The target is a calcineurin-like phosphoesterase domain-containing protein from Okeania.

Target sequence: MGNHDIRTENGYWELKYPGFNMTGRYYTFQYHPIQFFALDTNINADWETELKWLEKELSNSEAPWKIVFGHHQIYSSGMYGLNEDFIQTLTPLFKKYGVQLYINGHEHDYERTSSINGTTYLICGAGGKQRLVGKSEWTEYSTSDFSFAAFDVYKDRIIVKGIDVNNRVFDEGIIHLS

Starting antibody Fv, numbered sequentially along each chain: VH: EVQLVQSGPELKKPGASVKVSCKASGYDTSVLLINWVRQAPGQGLEWMGWIYSLIDESTYADDFKGRFVFSLDTSVSTAYLQISSLKAEDTAVYYCERGVMSSNWGQGTLVTVSS VL: DIQVTQSPSSLSASVGDRVTITCITSTDISRFLNWYQQKPGKVPKLLISGASTLKPGVPSRFSGSGSGTDFTLTISSLQPEDVATYYCLQTAKEPMTFGQGTKVEIK

Folding the sequences together gives this model.
Amino acid sequence: MGNHDIRTENGYWELKYPGFNMTGRYYTFQYHPIQFFALDTNINADWETELKWLEKELSNSEAPWKIVFGHHQIYSSGMYGLNEDFIQTLTPLFKKYGVQLYINGHEHDYERTSSINGTTYLICGAGGKQRLVGKSEWTEYSTSDFSFAAFDVYKDRIIVKGIDVNNRVFDEGIIHLS
Amino acid sequence: EVQLVQSGPELKKPGASVKVSCKASGYDTSVLLINWVRQAPGQGLEWMGWIYSLIDESTYADDFKGRFVFSLDTSVSTAYLQISSLKAEDTAVYYCERGVMSSNWGQGTLVTVSS
Amino acid sequence: DIQVTQSPSSLSASVGDRVTITCITSTDISRFLNWYQQKPGKVPKLLISGASTLKPGVPSRFSGSGSGTDFTLTISSLQPEDVATYYCLQTAKEPMTFGQGTKVEIK
């Protein structure tokens, strides 16, 4: 089971997060009406090339919903805090091209922001109140069964739900198309 | 290695214009994100704003809206600061700074405005 | 604009002394604060980002702390090469604003 469930009027799928983008790749894919953009946020990434790629793909996107995900946080009230490099380089692109949601899991908590210049930031770390033993900077993938996010996508909004291990919804938010 | 090399010192009269250049090298300079910082003689640092090639947009601090214009020429990996209608209080060292992944500073350009 | 008040404006201390420099902001900026060192005749250098993250190559005697509105740069044992002016910069909201600077000298 993945950390993210996405439902549209036409289907249901899982977006498994965080671990998927620990491979050092960045790419895009589309599940209409959403286009997803996966970032490599590792310190060794070729950042200028990735930024050019992201700008190009965002500028060419015709999808009404644009969702970006990566491992590392941009805005965070948690232990790792704010990422100034990402704020300076990524958030102007998100604003210009209408990215509505950024999802990450580096923090081991759940956090949903208000809309910041048109983008909602969601931390959905795989898990409960503690990292697993051995989960550290060198762990490529580590999962907890403590919480996950579900997304219901409509023509004009996305409903974000934080869900605990007992299937109880503990958070619900609305992201508007624009 | 990453380098920002700025143009040489300028001596100008009030009312003239000046254009300071900042040439970047040592990385993929088709993406340019440049902050500009002013330091008047004997004074502290003052953030002026920034320019970012991927969004073709500049942000200016309030005191620098109007006479100060940032521009980029990515074909020669260079950022520019143009100051028009120079005043004596524009006398300062002007720094460019790369804000992506590392903090790299140009060597500074002294602009002196005197009659 | 977010006001940043840095204190003291200058200080003089002996080699080996513990030195503290304070920045106070007019509003909560979370951890969006950087510390820079500018040695005489040199360009500024980033020491600490995000209030407390020590940049590579910066001596471990430097540390940063704080969150919200109150921030501190500490030099645990002042060395002769630490003679410089130190600046904080709030990065939470544009326009970014520097503190006024603290000139550190050796007695």

Every structure and binding outcome here was predicted by computer, and none was measured in the laboratory.

## Design 1: heavy-chain T29→V

We begin in CDR-H1, where heavy-chain T29 made no lasting contact with the target. The prediction flagged T29→V as a possible affinity gain, and this design became the parent for further swaps.

The valine made no lasting contact either, but the pose shifted. Heavy-chain L33 left target T89, and heavy-chain D28 sat near the like-charged target E48. These contacts don't explain the gain.

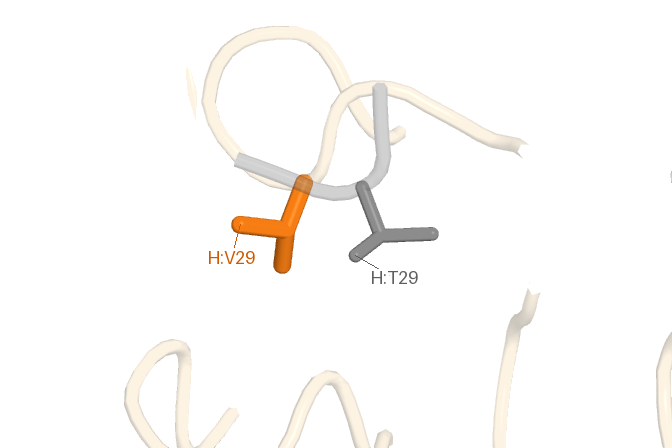
Heavy-chain T29→V, with the old binder laid onto the new pose, the old side chain gray and the new one orange; target residues, blue in these close-ups, are too distant to appear. In every panel, a dashed line is a polar contact in that particular model; the text counts only contacts that most of the models share.

## Design 2: heavy-chain D28→E and V31→L, light-chain M96→F

In CDR-H1, heavy-chain D28 lay against target E48 and formed a salt bridge with target K52, while heavy-chain V31 rested on both. Light-chain M96, in CDR-L3, only grazed target Q88. Predicted affinity after the three swaps turned out far lower, so the parent stayed.

The variant could not be placed reliably on the target. Each new side chain was larger, so crowding is plausible, but we can't single out one swap.

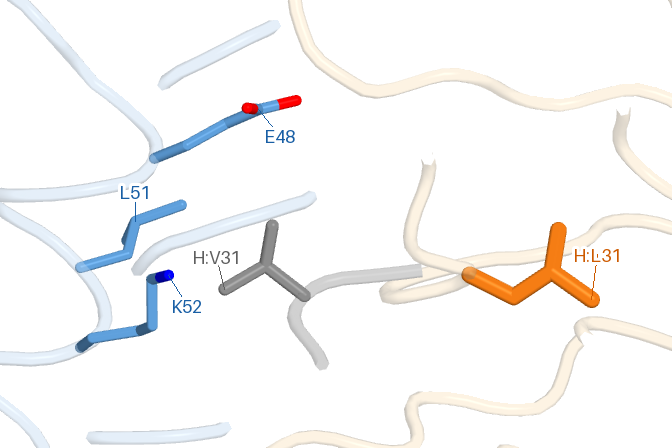
Heavy-chain V31→L beside target E48, L51 and K52, with the variant laid onto the earlier design's pose.

## Design 3: heavy-chain S53→D, light-chain S30→I and A92→S

Heavy-chain S53, in CDR-H2, had no steady partner. Light-chain S30, in CDR-L1, brushed target S76, S77, S136 and W138, and light-chain A92, in CDR-L3, leaned on W138. With these swaps, modelled association was favored over the parent's, and all three were carried forward.

Light-chain I30 now nestled against target E137 and W138, while the other two new residues made no steady contact. The pose moved again. Heavy-chain S30 and V31 gained backbone hydrogen bonds to target E48, and V31 reached target L51. Heavy-chain D28 lost both its salt bridge and its unfavorable closeness to E48, and heavy-chain W50 left target P92. Isoleucine is a natural partner for a tryptophan ring, but the credit belongs to the set.

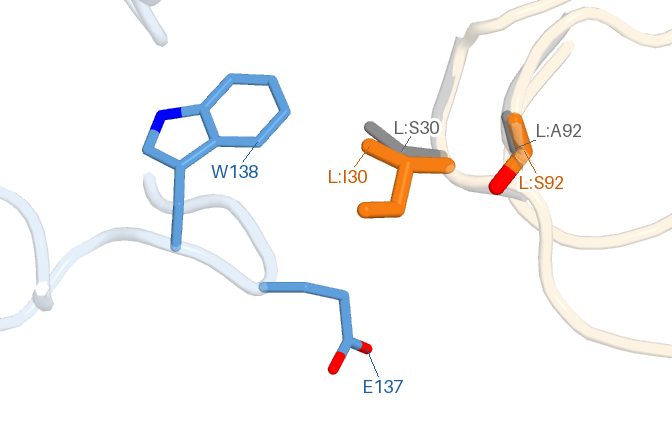
Light-chain S30→I and A92→S near target E137 and W138, with the old binder laid onto the new pose.

## Design 4: light-chain F32→L

Light-chain F32, in CDR-L1, spread its ring across target Y75, L82, E84, I87 and W138. F32→L was predicted to bind about as well, and the parent was retained.

Leucine held on only to L82. A smaller hydrophobic residue apparently sufficed, so a residue with many neighbors need not depend on them all.

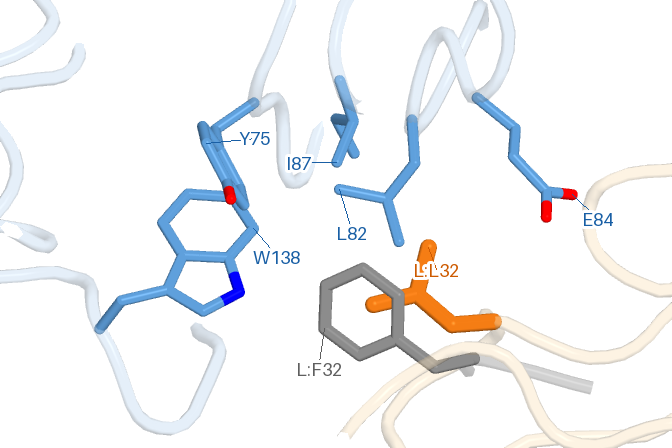
Light-chain F32→L among target Y75, L82, E84, I87 and W138.

## Design 5: heavy-chain V31→K

Heavy-chain V31 sat against E48, L51 and K52 on a target helix, its backbone hydrogen-bonded to E48. The prediction flagged V31→K as a possible large affinity loss, and valine stayed.

No dependable pose emerged. Lysine might have paired with E48, but it also brought a long, positive side chain toward target K52 and the hydrophobic L51. This spot probably prefers something compact and nonpolar, which would also fit the design containing V31→L.

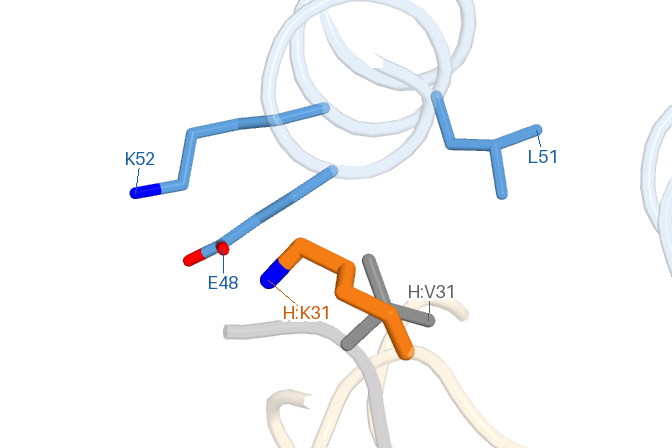
Heavy-chain V31→K beside target E48, L51 and K52.

## Design 6: heavy-chain S30→K, Y52→S and L54→K

Heavy-chain S30 touched target K52 and made a backbone hydrogen bond to target E48. In CDR-H2, heavy-chain Y52 covered target T89 and P92 and hydrogen-bonded to the T89 backbone, while heavy-chain L54 lay on target L51, K52 and E55. Computed affinity following these swaps came out far lower, and none was kept.

Again the placement was too uncertain to read contacts from. Losing the ring could have mattered, as could adding lysines near target K52, but this design can't separate them.

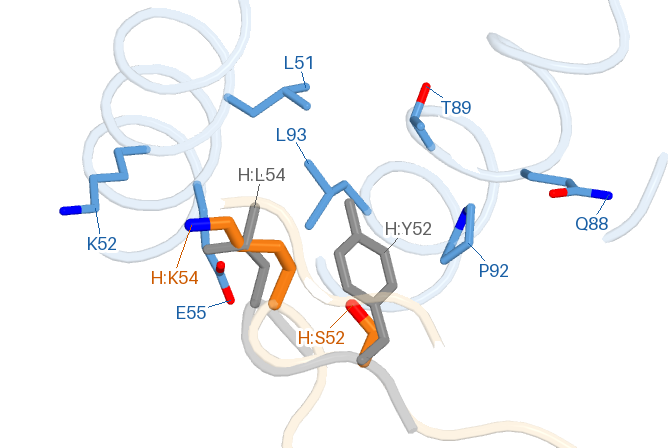
Heavy-chain L54→K and Y52→S with target L51, K52, E55, Q88, T89, P92 and L93.

## Design 7: heavy-chain G99→R

Now to CDR-H3, where heavy-chain G99 only skimmed target Q88 and T89. For the binder carrying G99→R, predicted association was more favorable, and it became the new parent.

The arginine formed a salt bridge with target D85 and lay along Q88. The likely lesson is that glycine had left room where a long, positive side chain could reach an acid.

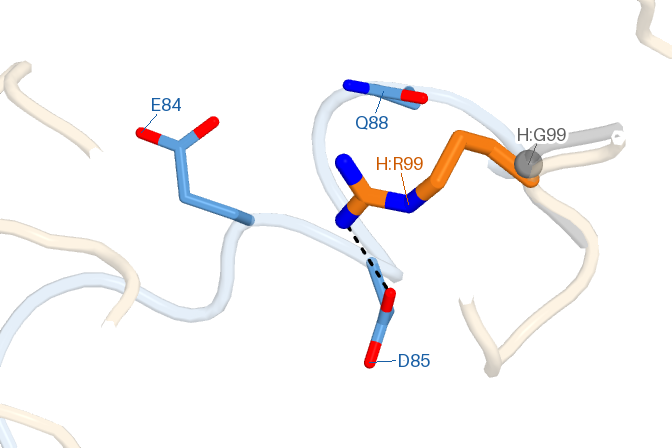
Heavy-chain G99→R near target E84, D85 and Q88.

## Design 8: light-chain I30→L

Light-chain I30 rested on the target loop carrying E137 and W138. By the prediction, I30→L made the antibody bind no differently, so isoleucine remained.

Leucine kept the same partners, and elsewhere heavy-chain D28 picked up a hydrogen bond to target T49. The loop seems to accept either branching pattern in a hydrophobic residue of this size.

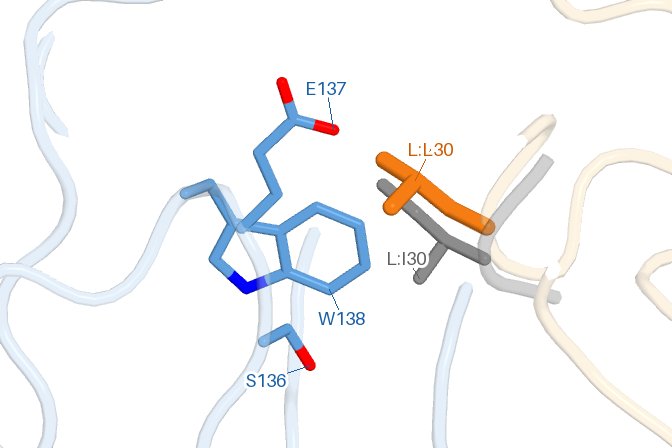
Light-chain I30→L beside target S136, E137 and W138.

## Design 9: light-chain F32→L

In the parent carrying heavy-chain R99, light-chain F32 contacted target Y75, L82, I87 and W138. This time F32→L was flagged as probably neutral for computed affinity, and the parent stood.

Leucine again touched only L82, and heavy-chain L33 and R99 slipped off target Q88. That suggests some slack in the packing at both places.

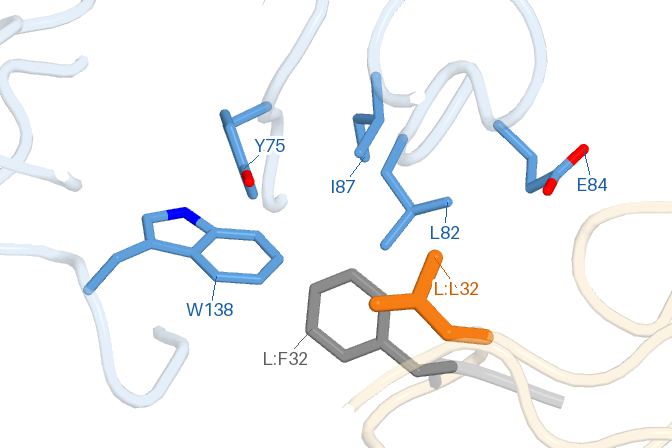
Light-chain F32→L with target Y75, L82, E84, I87 and W138.

## Design 10: heavy-chain S102→K

Heavy-chain S102, in CDR-H3, made only glancing contact with target D85. Predicted affinity after S102→K turned out essentially unchanged, and the swap was not kept.

The lysine also just grazed D85, forming no salt bridge. Compare heavy-chain R99: a positive charge seems to help only when it is placed to engage the acid.

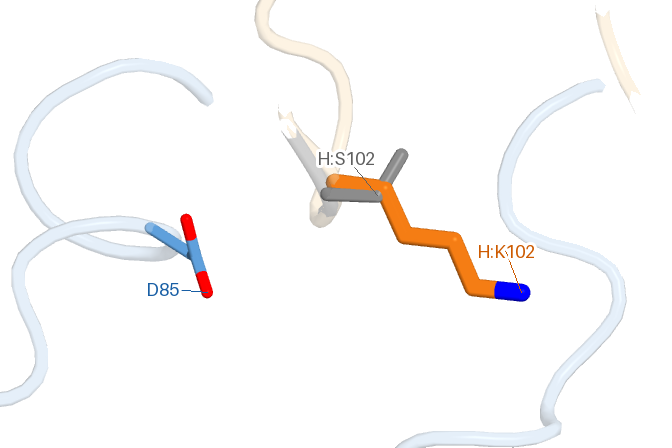
Heavy-chain S102→K near target D85.

## Design 11: heavy-chain M101→S

Next door, heavy-chain M101 fitted against target W47, D85, F86 and T89. With M101→S, modelled association was disfavored relative to the parent, which we kept.

Serine retained only W47, and light-chain D28 came near the like-charged target E137. Methionine's flexible, nonpolar chain probably filled a partly aromatic hollow that a short, polar residue could not.

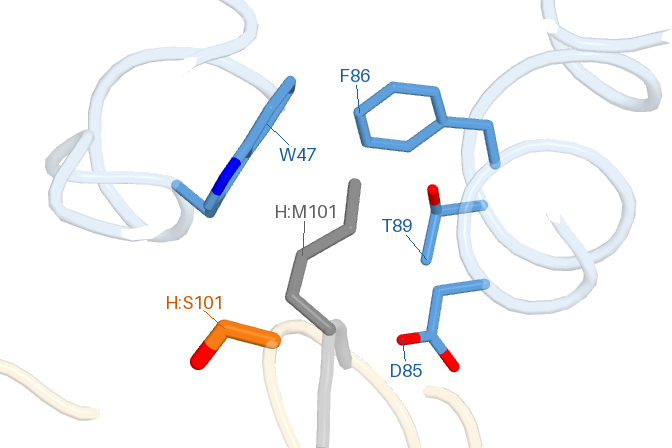
Heavy-chain M101→S among target W47, D85, F86 and T89.

## Design 12: heavy-chain L33→G

Heavy-chain L33, in CDR-H1, pressed against target Q88 and T89. L33→G was predicted to make the antibody bind far worse, so leucine stayed.

Glycine made no steady contact, and the changes spread. Target E48 lost its backbone hydrogen bonds from heavy-chain S30 and V31 and its salt bridge with heavy-chain R98. Heavy-chain D28 gained a backbone hydrogen bond to E48 and a salt bridge with target K52, but brought its charge close to E48. Leucine may therefore brace the loop as well as touch the target.

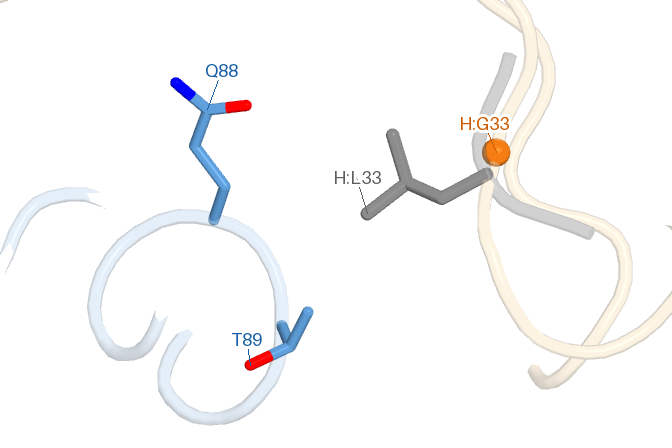
Heavy-chain L33→G beside target Q88 and T89.

## Design 13: heavy-chain D28→S, light-chain F32→L and M96→Q

Heavy-chain D28 only brushed target E48, light-chain F32 lay on target Y75, L82, I87 and W138, and light-chain M96 had no steady partner. The prediction marked this trio as likely leaving affinity unchanged, and the parent was retained.

Serine still brushed E48, leucine kept only L82, and glutamine found no partner. The swaps at heavy-chain 28 and light-chain 96 probably had little contact to disturb.

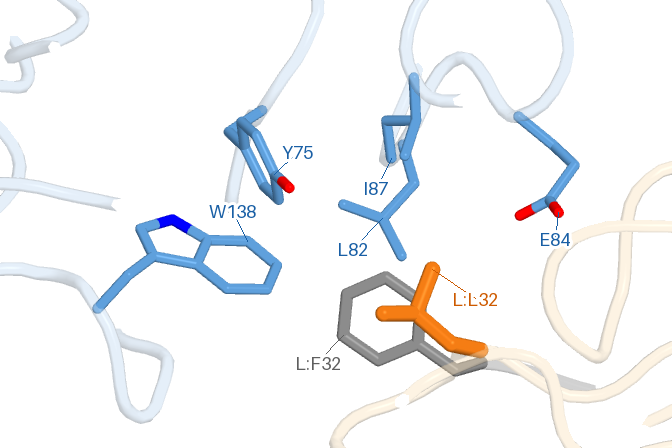
Light-chain F32→L amid target Y75, L82, E84, I87 and W138.

## Design 14: heavy-chain Y52→M

Heavy-chain Y52, you'll recall, lay over target T89 and P92 and hydrogen-bonded to the T89 backbone. Computed affinity following Y52→M turned out far lower, and tyrosine was kept.

Methionine merely grazed target T89 and L93. Heavy-chain S30 and V31 also lost their backbone hydrogen bonds to target E48, and V31 left target L51. Hydrophobicity alone was apparently no substitute for a flat ring with a hydroxyl.

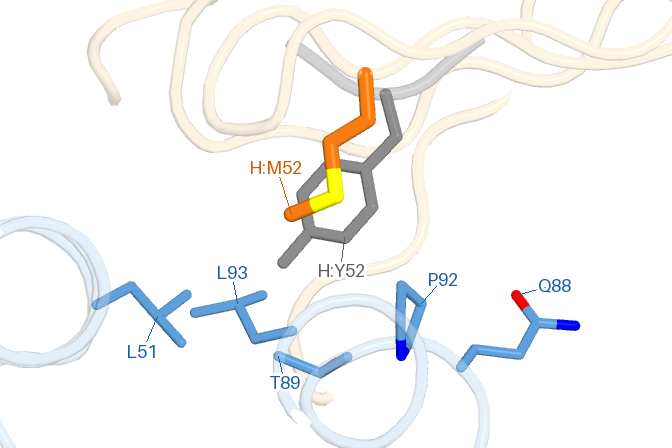
Heavy-chain Y52→M with target L51, Q88, T89, P92 and L93.

## Design 15: heavy-chain D28→S and S102→K, light-chain M96→Q

Heavy-chain D28 and S102 lightly touched target E48 and D85, respectively, and light-chain M96 made no lasting contact. With all three swapped, predicted association was on par with the parent's, and nothing was carried forward.

Serine still skimmed E48, while the lysine and glutamine had no steady partners. Light-chain N34 gained a hydrogen bond to target E84, and light-chain T91 settled against it, without evident benefit. The swapped positions appear to be peripheral.

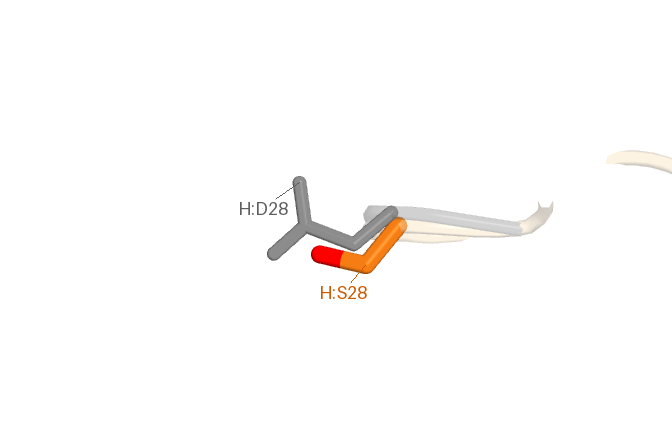
Heavy-chain D28→S, with no target residue near enough to be drawn.

## Design 16: heavy-chain Y52→K

Here the swap again replaced heavy-chain Y52, with its ring on target T89 and P92 and its hydrogen bond to the T89 backbone. Y52→K was predicted to make the antibody bind worse, so the parent stayed.

Lysine hydrogen-bonded to the backbone of target Q88 instead, while heavy-chain L33 and R99 lost their packing there. Heavy-chain S30 gained hydrogen bonds involving target E48 and K52, and heavy-chain D53 formed a salt bridge with K52. These polar contacts may explain why the predicted loss was smaller than with methionine, though neither residue reproduced the ring's packing.

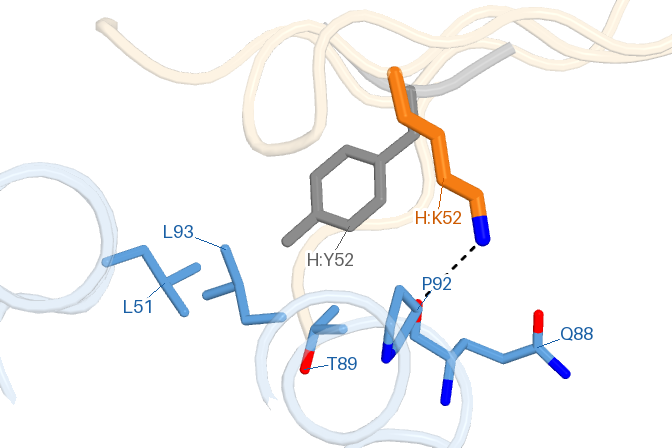
Heavy-chain Y52→K with target L51, Q88, T89, P92 and L93.

## The best design and what the target wants

The best overall was design 7, carrying heavy-chain T29→V, S53→D and G99→R with light-chain S30→I and A92→S. It was predicted to bind far better than the start, with a confidently modelled interface.

Its sequence: VH: EVQLVQSGPELKKPGASVKVSCKASGYDVSVLLINWVRQAPGQGLEWMGWIYDLIDESTYADDFKGRFVFSLDTSVSTAYLQISSLKAEDTAVYYCERRVMSSNWGQGTLVTVSS VL: DIQVTQSPSSLSASVGDRVTITCITSTDIIRFLNWYQQKPGKVPKLLISGASTLKPGVPSRFSGSGSGTDFTLTISSLQPEDVATYYCLQTSKEPMTFGQGTKVEIK

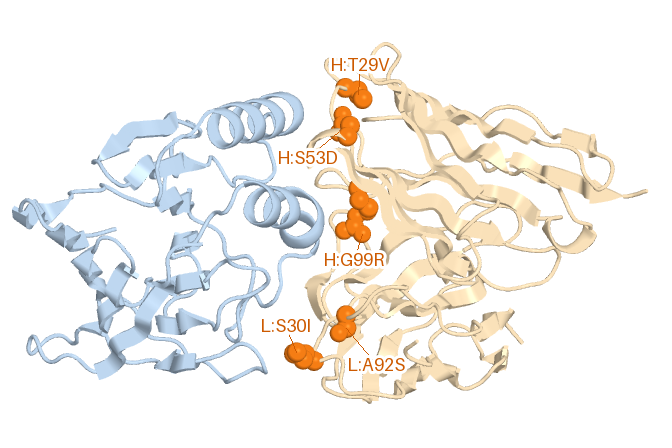
The whole final complex, with the target pale blue, the binder pale orange and side chains that differ from the start as orange spheres.

So what did the predictions favor? On the heavy chain, they favored compact, nonpolar V31 against the target helix bearing E48, L51 and K52, leucine at 33 on target Q88 and T89, tyrosine at 52 over target T89 and P92, and methionine at 101 against target W47 and F86. They also favored arginine at 99, reaching target D85. Heavy-chain R98 paired with target E48, and heavy-chain I55 lay on target P92, L93 and K96, but neither was tested.

On the light chain, the predictions accepted isoleucine or leucine at 30 beside target W138, and phenylalanine or leucine at 32 on target L82. Heavy-chain 28 and 102 and light-chain 96 tolerated polar swaps without predicted benefit.

The predictions argued against lysine at heavy-chain 31, against shrinking heavy-chain L33 or M101, and against giving up the ring of heavy-chain Y52. They favored preserving that packing and adding charge where it could reach a partner.